# Design review: a minibinder against a bacterial DUF5069 domain-containing protein

Target sequence: MTTTQAHPEAAANERWDGGVVDNEWKPRPRGWMVGDLEWVARMSDKARAQANGTIGEYIYPCPADKRCLEALELDPQAFKAIAVAAHGDDDLLHAVKSASPAIREGRHEFSTARK

Starting binder: QKLSKKERKRRIRKIARKRLKEILEEERKEDGMSDEEYIKLYQEETESLNSYFDRYELENLSEKEIKEKIEKFLEKQ

Here is the predicted structure of the unmutated complex.
Amino acid sequence: MTTTQAHPEAAANERWDGGVVDNEWKPRPRGWMVGDLEWVARMSDKARAQANGTIGEYIYPCPADKRCLEALELDPQAFKAIAVAAHGDDDLLHAVKSASPAIREGRHEFSTARK
Amino acid sequence: QKLSKKERKRRIRKIARKRLKEILEEERKEDGMSDEEYIKLYQEETESLNSYFDRYELENLSEKEIKEKIEKFLEKQ
């Protein structure tokens, strides 16, 4: 573990969620990482927005979300609860790693060409 | 010869599914998906696409416009 300065907690908390761009809410870009996890940032933004009623035309769980969640072995509602409760990406990462049987057992593999 | 509303909807869905399949097959190659993963993804994306098109009155779209809507559909994922 050598995490010295890449993503300070304050900066991660300030940019850990989707936001309004040109009067439209958008999740973070597809390539945004939460630790070593692909797609989880974008997916958590959508899950949180769905819970808050601000998701607009975005879809949670979309087919890509389902593929990501299957690799984590988490159901969409469980992940949504985690996303709503998290306080920033570091908290989100720890909660997902704690909840994911796939990660706990070392069998998690996932990547997506959707960047 | 004019197509009925039902025939236009069927044509639009056929073009849309063909484009979606092209995109997903490229994604399969890039991601190295197993047959089982791909079949499941293709089924899920097709069902989601059908719901997307049902929300809109999609009549008389050109093939180009249909392809653009597929890209926007995927953008919302």

All structures and binding effects described here came from computation rather than measurement.

## Mutant 1

Here the binder mutations p.Glu44Asp and p.Leu74Ser sharply lowered predicted binding relative to the starting design. Glu44, on helix 2, had rested against target Pro63 and formed a salt bridge with target Lys66, while the Leu74 backbone, on helix 3, had hydrogen-bonded to target Arg30. The mutant could not be placed reliably. The shorter aspartate may have fallen short of the lysine, but neither mutation was isolated.

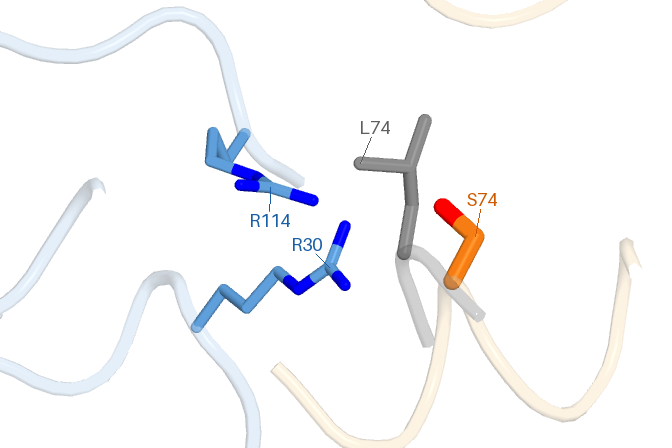
Binder p.Leu74Ser near target Arg30 and Arg114, with the old side chain gray, the new one orange and target residues blue. Dashes in these pictures mark polar contacts in a single prediction; the discussion ignores those that don't recur across predictions.

## Mutant 2

Together, p.Glu27Asp and p.Glu44Lys probably left the binder holding far less tightly, according to the prediction. Glu27, on helix 1, had packed and paired with target Arg114. No dependable complex emerged. Shortening that acid while putting a positive charge opposite target Lys66 plausibly undermined both helices' attachment, and the starting design stayed the running best.

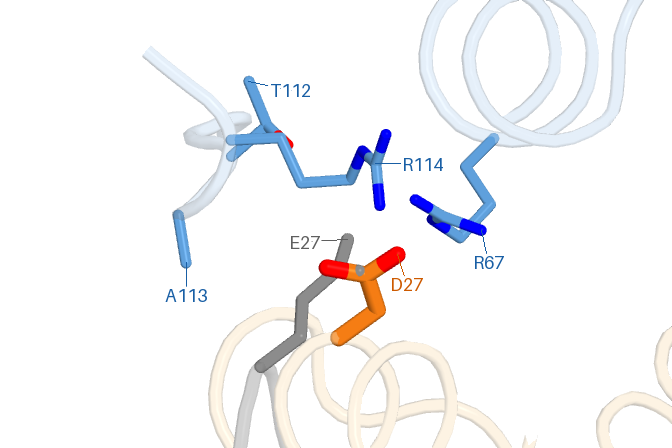
Binder p.Glu27Asp beside target Arg67, Thr112, Ala113 and Arg114.

## Mutant 3

The predicted effect of p.Glu75Asp and p.Gln77Glu, judged against the running best, was an improvement. Position 75, on helix 3, kept its backbone hydrogen bond to target Arg42. Terminal residue 77 kept its backbone bonds to target Arg42 and Lys46 and its contact with target Cys62, while its hydrogen bond to target Arg114 became a salt bridge. An acid seemed suited to this basic patch, although either mutation could have supplied the gain. Both were carried forward.

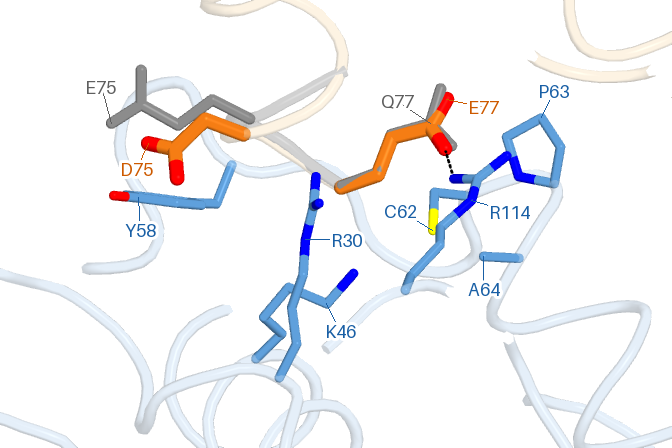
Binder p.Gln77Glu and p.Glu75Asp with target Arg30, Lys46, Cys62 and Arg114.

## Mutant 4

The binder carrying p.Glu27Tyr and p.Glu77Gly fell far below the running best in predicted binding. Both replaced glutamates had paired with target Arg114. The new arrangement was too uncertain to interpret, but neither tyrosine nor glycine could have offered that arginine a negatively charged side chain.

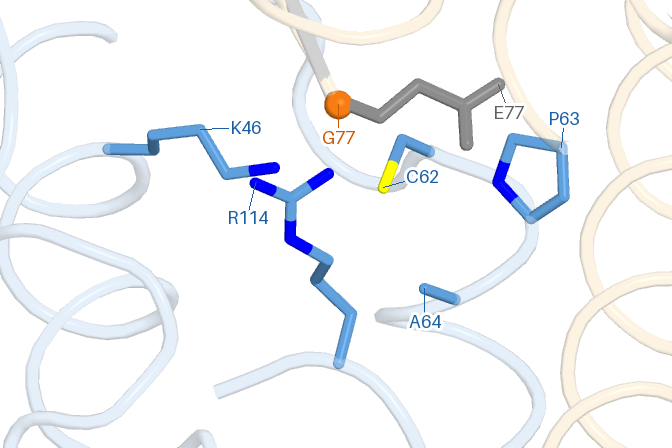
Binder p.Glu77Gly near target Lys46, Cys62 and Arg114.

## Mutant 5

With p.Asp31Ser and p.Glu77Phe made, the binder was expected to bind far worse. Asp31, on helix 1, had formed a salt bridge with target Arg67 and contacted target Thr112 and Ala113; serine touched only the alanine. Phe77 lay against target Ile59, Cys62 and Pro63 but gave up the bonds to target Arg42 and Arg114. Added hydrophobic contact apparently could not replace the polar interactions.

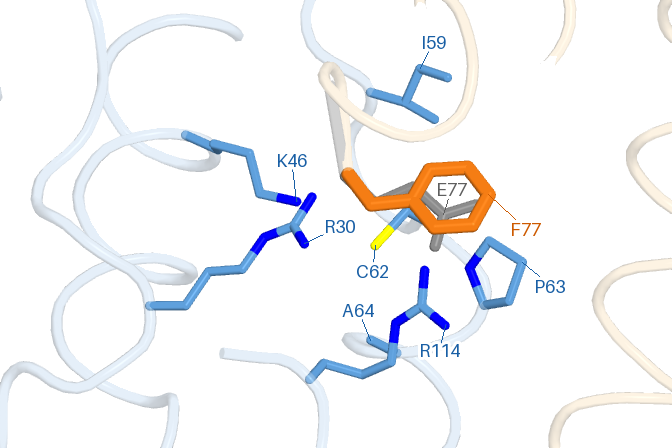
Binder p.Glu77Phe among target Ile59, Cys62, Pro63 and Arg114.

## Mutant 6

Here p.Asp31Glu and p.Glu77Arg greatly reduced computed binding. No trustworthy structure showed what became of the salt bridges to target Arg67 and Arg114. Position 31 kept its charge but grew longer, whereas Arg77 brought a positive charge toward target Arg42, Lys46 and Arg114, making repulsion a reasonable suspicion.

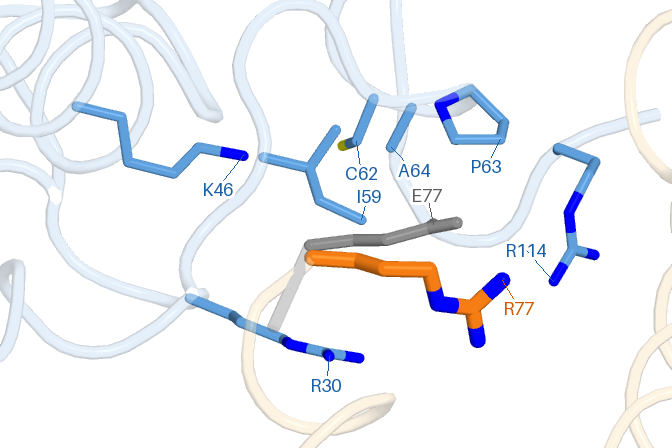
Binder p.Glu77Arg with target Arg30, Lys46 and Arg114.

## Mutant 7

The pair p.Asp31Asn and p.Lys76Gly probably loosened binding greatly, as modelled. Asparagine removed the charge facing target Arg67. Lys76 had leaned on target Glu57 and Tyr58 and shared a backbone hydrogen bond with target Ile59. Glycine may have sacrificed that packing and frayed the end of helix 3, though the mutant's position remained unresolved.

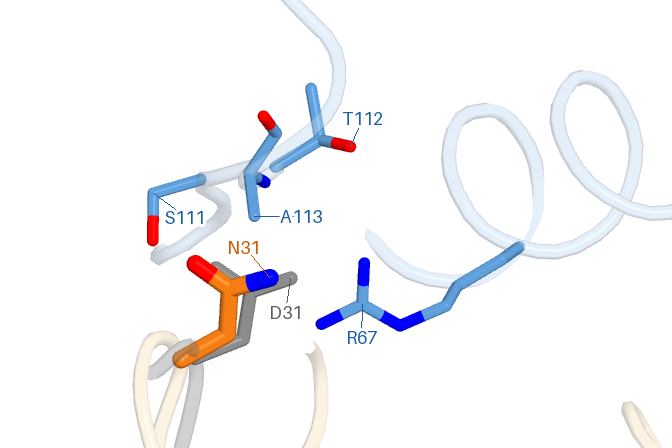
Binder p.Asp31Asn, laid onto the earlier design's pose, near target Arg67, Ser111, Thr112 and Ala113.

## Mutant 8

The computed effect of p.Glu27Ala and p.Leu61Ala was a reduction in binding. Ala27 lost target Arg114 and only grazed target Ala113, while loop position 61 made no lasting contact in either form. Binder Glu30 also lost target Ala113, and binder Asp31 and Met33 lost their interactions with target Arg67. Contacts gained by binder Ser48, Tyr56 and Phe73 apparently did not compensate for the looser helix 1.

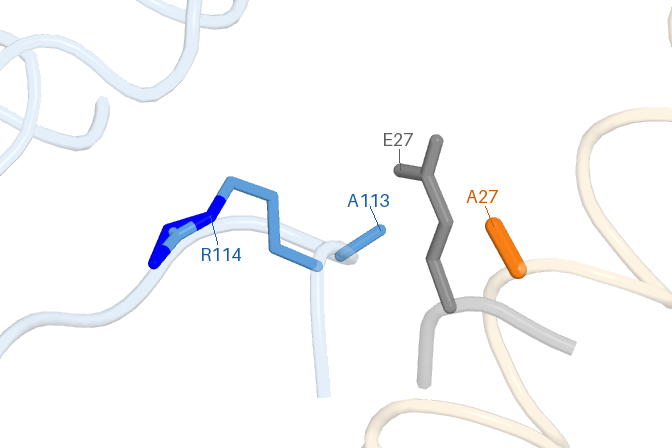
Binder p.Glu27Ala beside target Ala113 and Arg114.

## Mutant 9

The binder bearing p.Glu27Arg and p.Asp75Glu badly underperformed the running best in predicted binding. It yielded no credible complex. Glu75 merely restored the starting residue, whose backbone had also bonded to target Arg42, so the likelier cause was Arg27 facing the like-charged target Arg114.

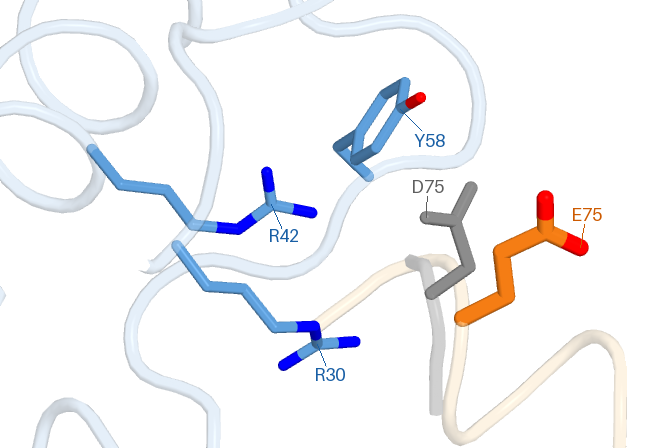
Binder p.Asp75Glu near target Arg30, Arg42 and Tyr58.

## Mutant 10

Once p.Lys29Glu and p.Glu77Gln were made, the binder was predicted to bind about equally well. Position 29, on helix 1, had no persistent target contact. Gln77 retained target Arg42 and Cys62, lost the backbone bond to target Lys46, and returned to hydrogen bonding with target Arg114. A neutral polar side chain thus seemed adequate here, hinting that Asp75 had contributed to mutant 3's gain. Mutant 3 remained the running best.

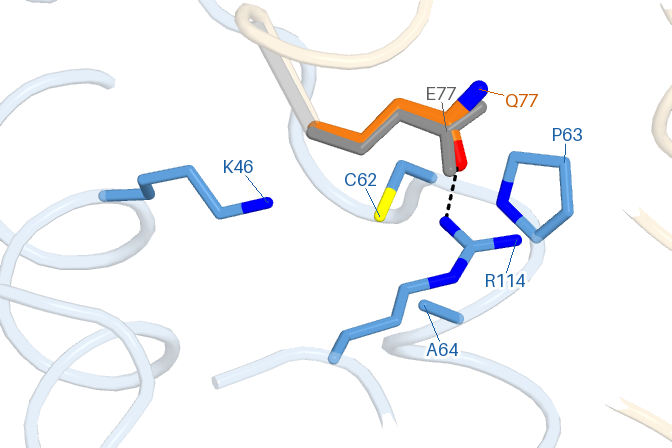
Binder p.Glu77Gln with target Lys46, Cys62 and Arg114.

## Mutant 11

Here p.Tyr52Trp and p.Phe73Tyr raised predicted binding. Neither original residue had engaged the target consistently. Now Trp52, on helix 2, brushed target Ile59, and Tyr73, on helix 3, settled against it. Binder Lys76 also reached that isoleucine, binder Ser48 met target Pro63, and binder Lys72 formed a salt bridge with target Glu57. Better cover of the hydrophobic isoleucine plausibly helped, though the credit could not be divided. Both mutations entered the running best.

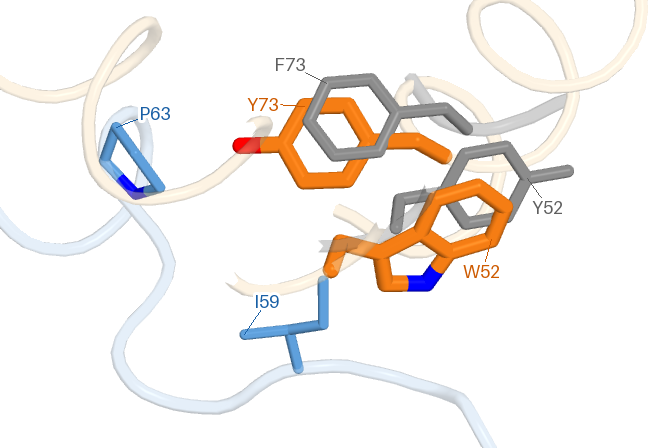
Binder p.Phe73Tyr and p.Tyr52Trp beside target Ile59 and Pro63.

## Mutant 12

In the prediction, p.Asp31Tyr and p.Lys72Arg probably left the binder less tightly bound. Tyr31 lay against target Thr112 and Ala113 but lacked aspartate's salt bridge to target Arg67 and hydrogen bond to target Ser111. Binder Met33 and Leu41 also lost their packing. Arg72, on helix 3, preserved the bridge to target Glu57, which pointed toward position 31 as the cause.

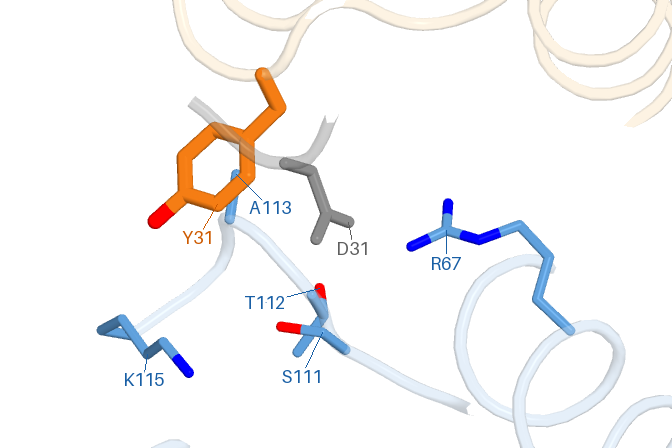
Binder p.Asp31Tyr near target Arg67, Ser111, Thr112 and Ala113.

## Mutant 13

Against the running best, the modelled effect of p.Lys2Asn and p.Leu41Arg was a large reduction in binding. Position 2 made no stable contact before or after. Leu41, on helix 2, had covered target Pro63, whereas arginine sat close to target Arg67 and Arg114. Binder Asp31 lost its bridge to target Arg67, consistent with a positive charge disturbing the neighboring ion pairs.

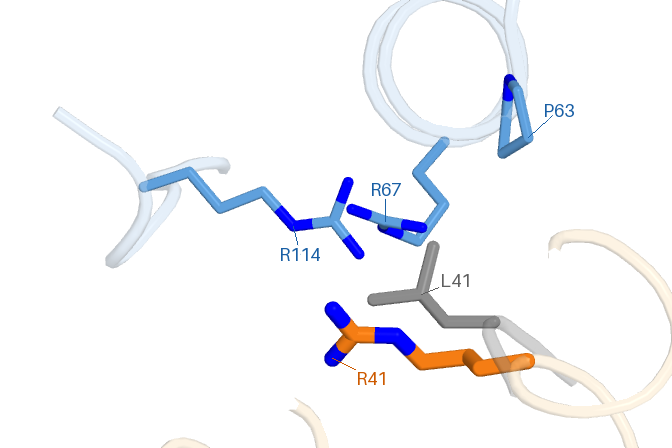
Binder p.Leu41Arg with target Pro63, Arg67 and Arg114.

## Mutant 14

The binder carrying p.Asp31Tyr and p.Glu77Leu trailed far behind the running best in computed binding. Tyr31 hydrogen-bonded to the backbone of target Thr112 but lost target Arg67. Leu77 kept target Arg42 and Cys62 and gained a backbone bond to target Arg30, yet lost target Lys46, Ala64 and Arg114. The steeper fall than in mutant 12 suggested an added cost for a nonpolar final side chain.

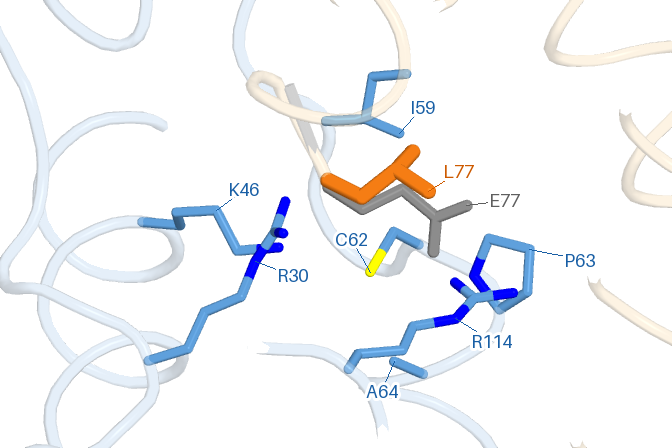
Binder p.Glu77Leu among target Arg30, Lys46, Cys62, Ala64 and Arg114.

## Mutant 15

Given p.Leu41Arg and p.Lys72Arg, the binder was expected to bind worse. Arg72 again held target Glu57, while Arg41 left target Pro63 for target Arg67, whose bridge to binder Asp31 disappeared. Unlike in mutant 13, Arg41 did not crowd target Arg114, perhaps explaining the smaller penalty.

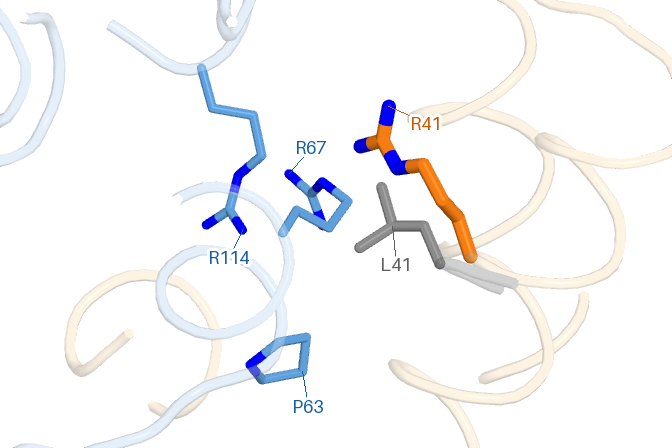
Binder p.Leu41Arg beside target Pro63, Arg67 and Arg114.

## Mutant 16

Here p.Asp31Tyr and p.Leu41Arg lowered modelled binding steeply. Tyr31 traded aspartate's polar bonds for packing against target Ala113 and Arg114, and Arg41 approached the positive charges of target Arg67 and Arg114. Binder Glu44 left target Pro63 and neared target Glu70, another like charge. A new bridge from binder Glu45 to target Arg67 was evidently insufficient compensation.

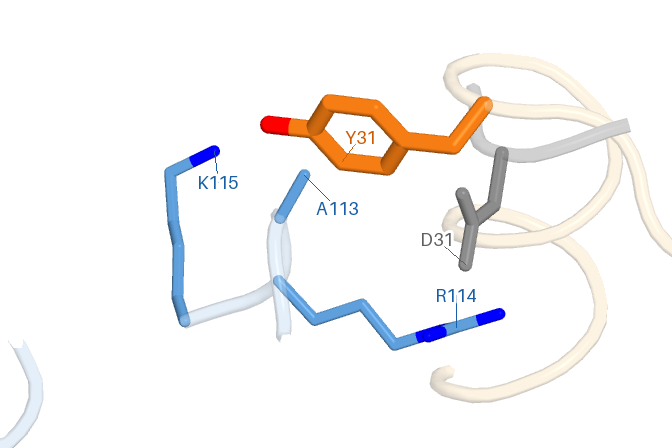
Binder p.Asp31Tyr near target Ala113, Arg114 and Lys115, with the old binder laid onto the new pose.

## Mutant 17

Combining p.Leu74Phe and p.Glu77Leu probably made binding much weaker, as computed. Phe74 preserved the backbone bond to target Arg30, but Leu77 again lost target Lys46, Ala64 and Arg114. Binder Glu44 also parted from target Pro63 and Lys66, suggesting that changes near the terminus unsettled helix 2 as well.

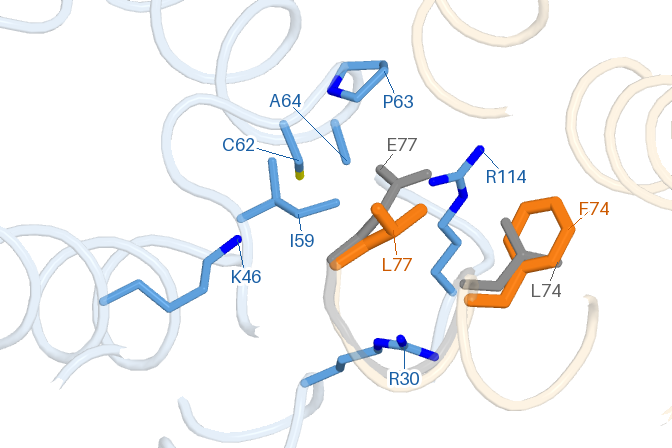
Binder p.Glu77Leu and p.Leu74Phe with target Arg30, Lys46, Cys62 and Arg114.

## Mutant 18

The predicted effect of p.Lys21Arg and p.Glu45Asp was a large loss of binding. Position 21, on helix 1, made no sustained target contact, and Asp45, on helix 2, retained glutamate's packing against target Pro63 and bridge to target Arg114. These contacts did not explain the result. The shorter acid may have shifted the binder, since its Glu44 lost the bridge to target Lys66 and neared target Glu70, and its Glu77 lost the bond to target Lys46.

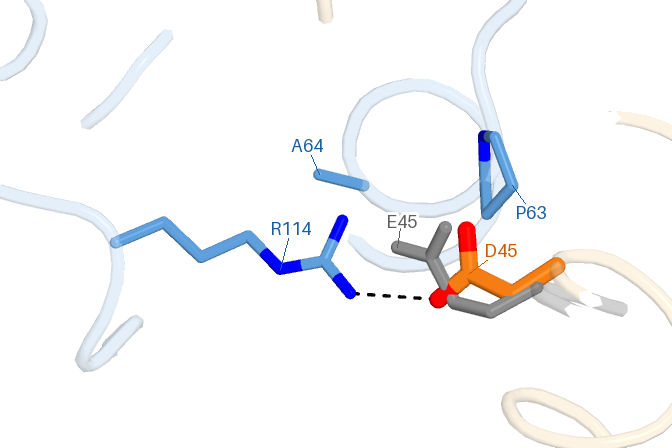
Binder p.Glu45Asp near target Pro63, Ala64 and Arg114.

## The final design and the target's preferences

Mutant 11 was the best overall, carrying p.Tyr52Trp, p.Phe73Tyr, p.Glu75Asp and p.Gln77Glu. It was predicted to bind far better than the start, with a confidently modelled interface.

Final binder: QKLSKKERKRRIRKIARKRLKEILEEERKEDGMSDEEYIKLYQEETESLNSWFDRYELENLSEKEIKEKIEKYLDKE

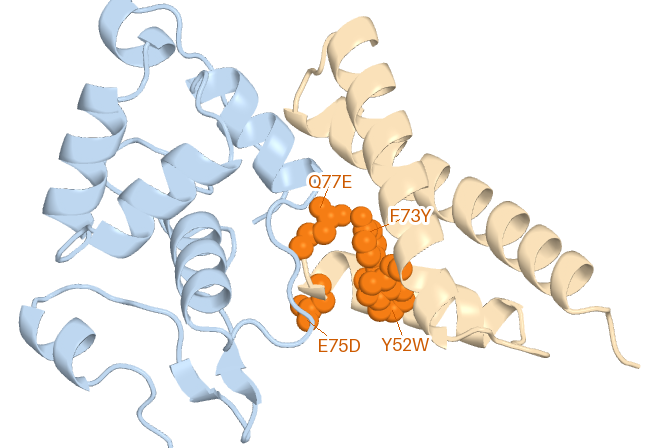
The whole final complex, with the target pale blue, the binder pale orange and side chains that differ from the start as orange spheres.

The predictions favored acids facing the target's basic residues: binder Glu27, Glu45 and Glu77 around target Arg114, binder Asp31 at target Arg67, and binder Glu44 at target Lys66. They also favored nonpolar binder Leu41 over target Pro63, and the binder's aromatic pair Trp52 and Tyr73 beside target Ile59. Binder residues 74 to 77 attached through their backbone to target Arg30, Arg42, Lys46 and Ile59, doing best with aspartate at 75 and glutamate or glutamine at 77.

Because mutations came in pairs, the things to avoid remained inferences. In the binder, the predictions disfavored positive charge at 27, 41, 44 or 77, shorter acids at 27, 44 or 45, loss of the acid at 27 or 31, glycine at 76 or 77, and a hydrophobic side chain at 77.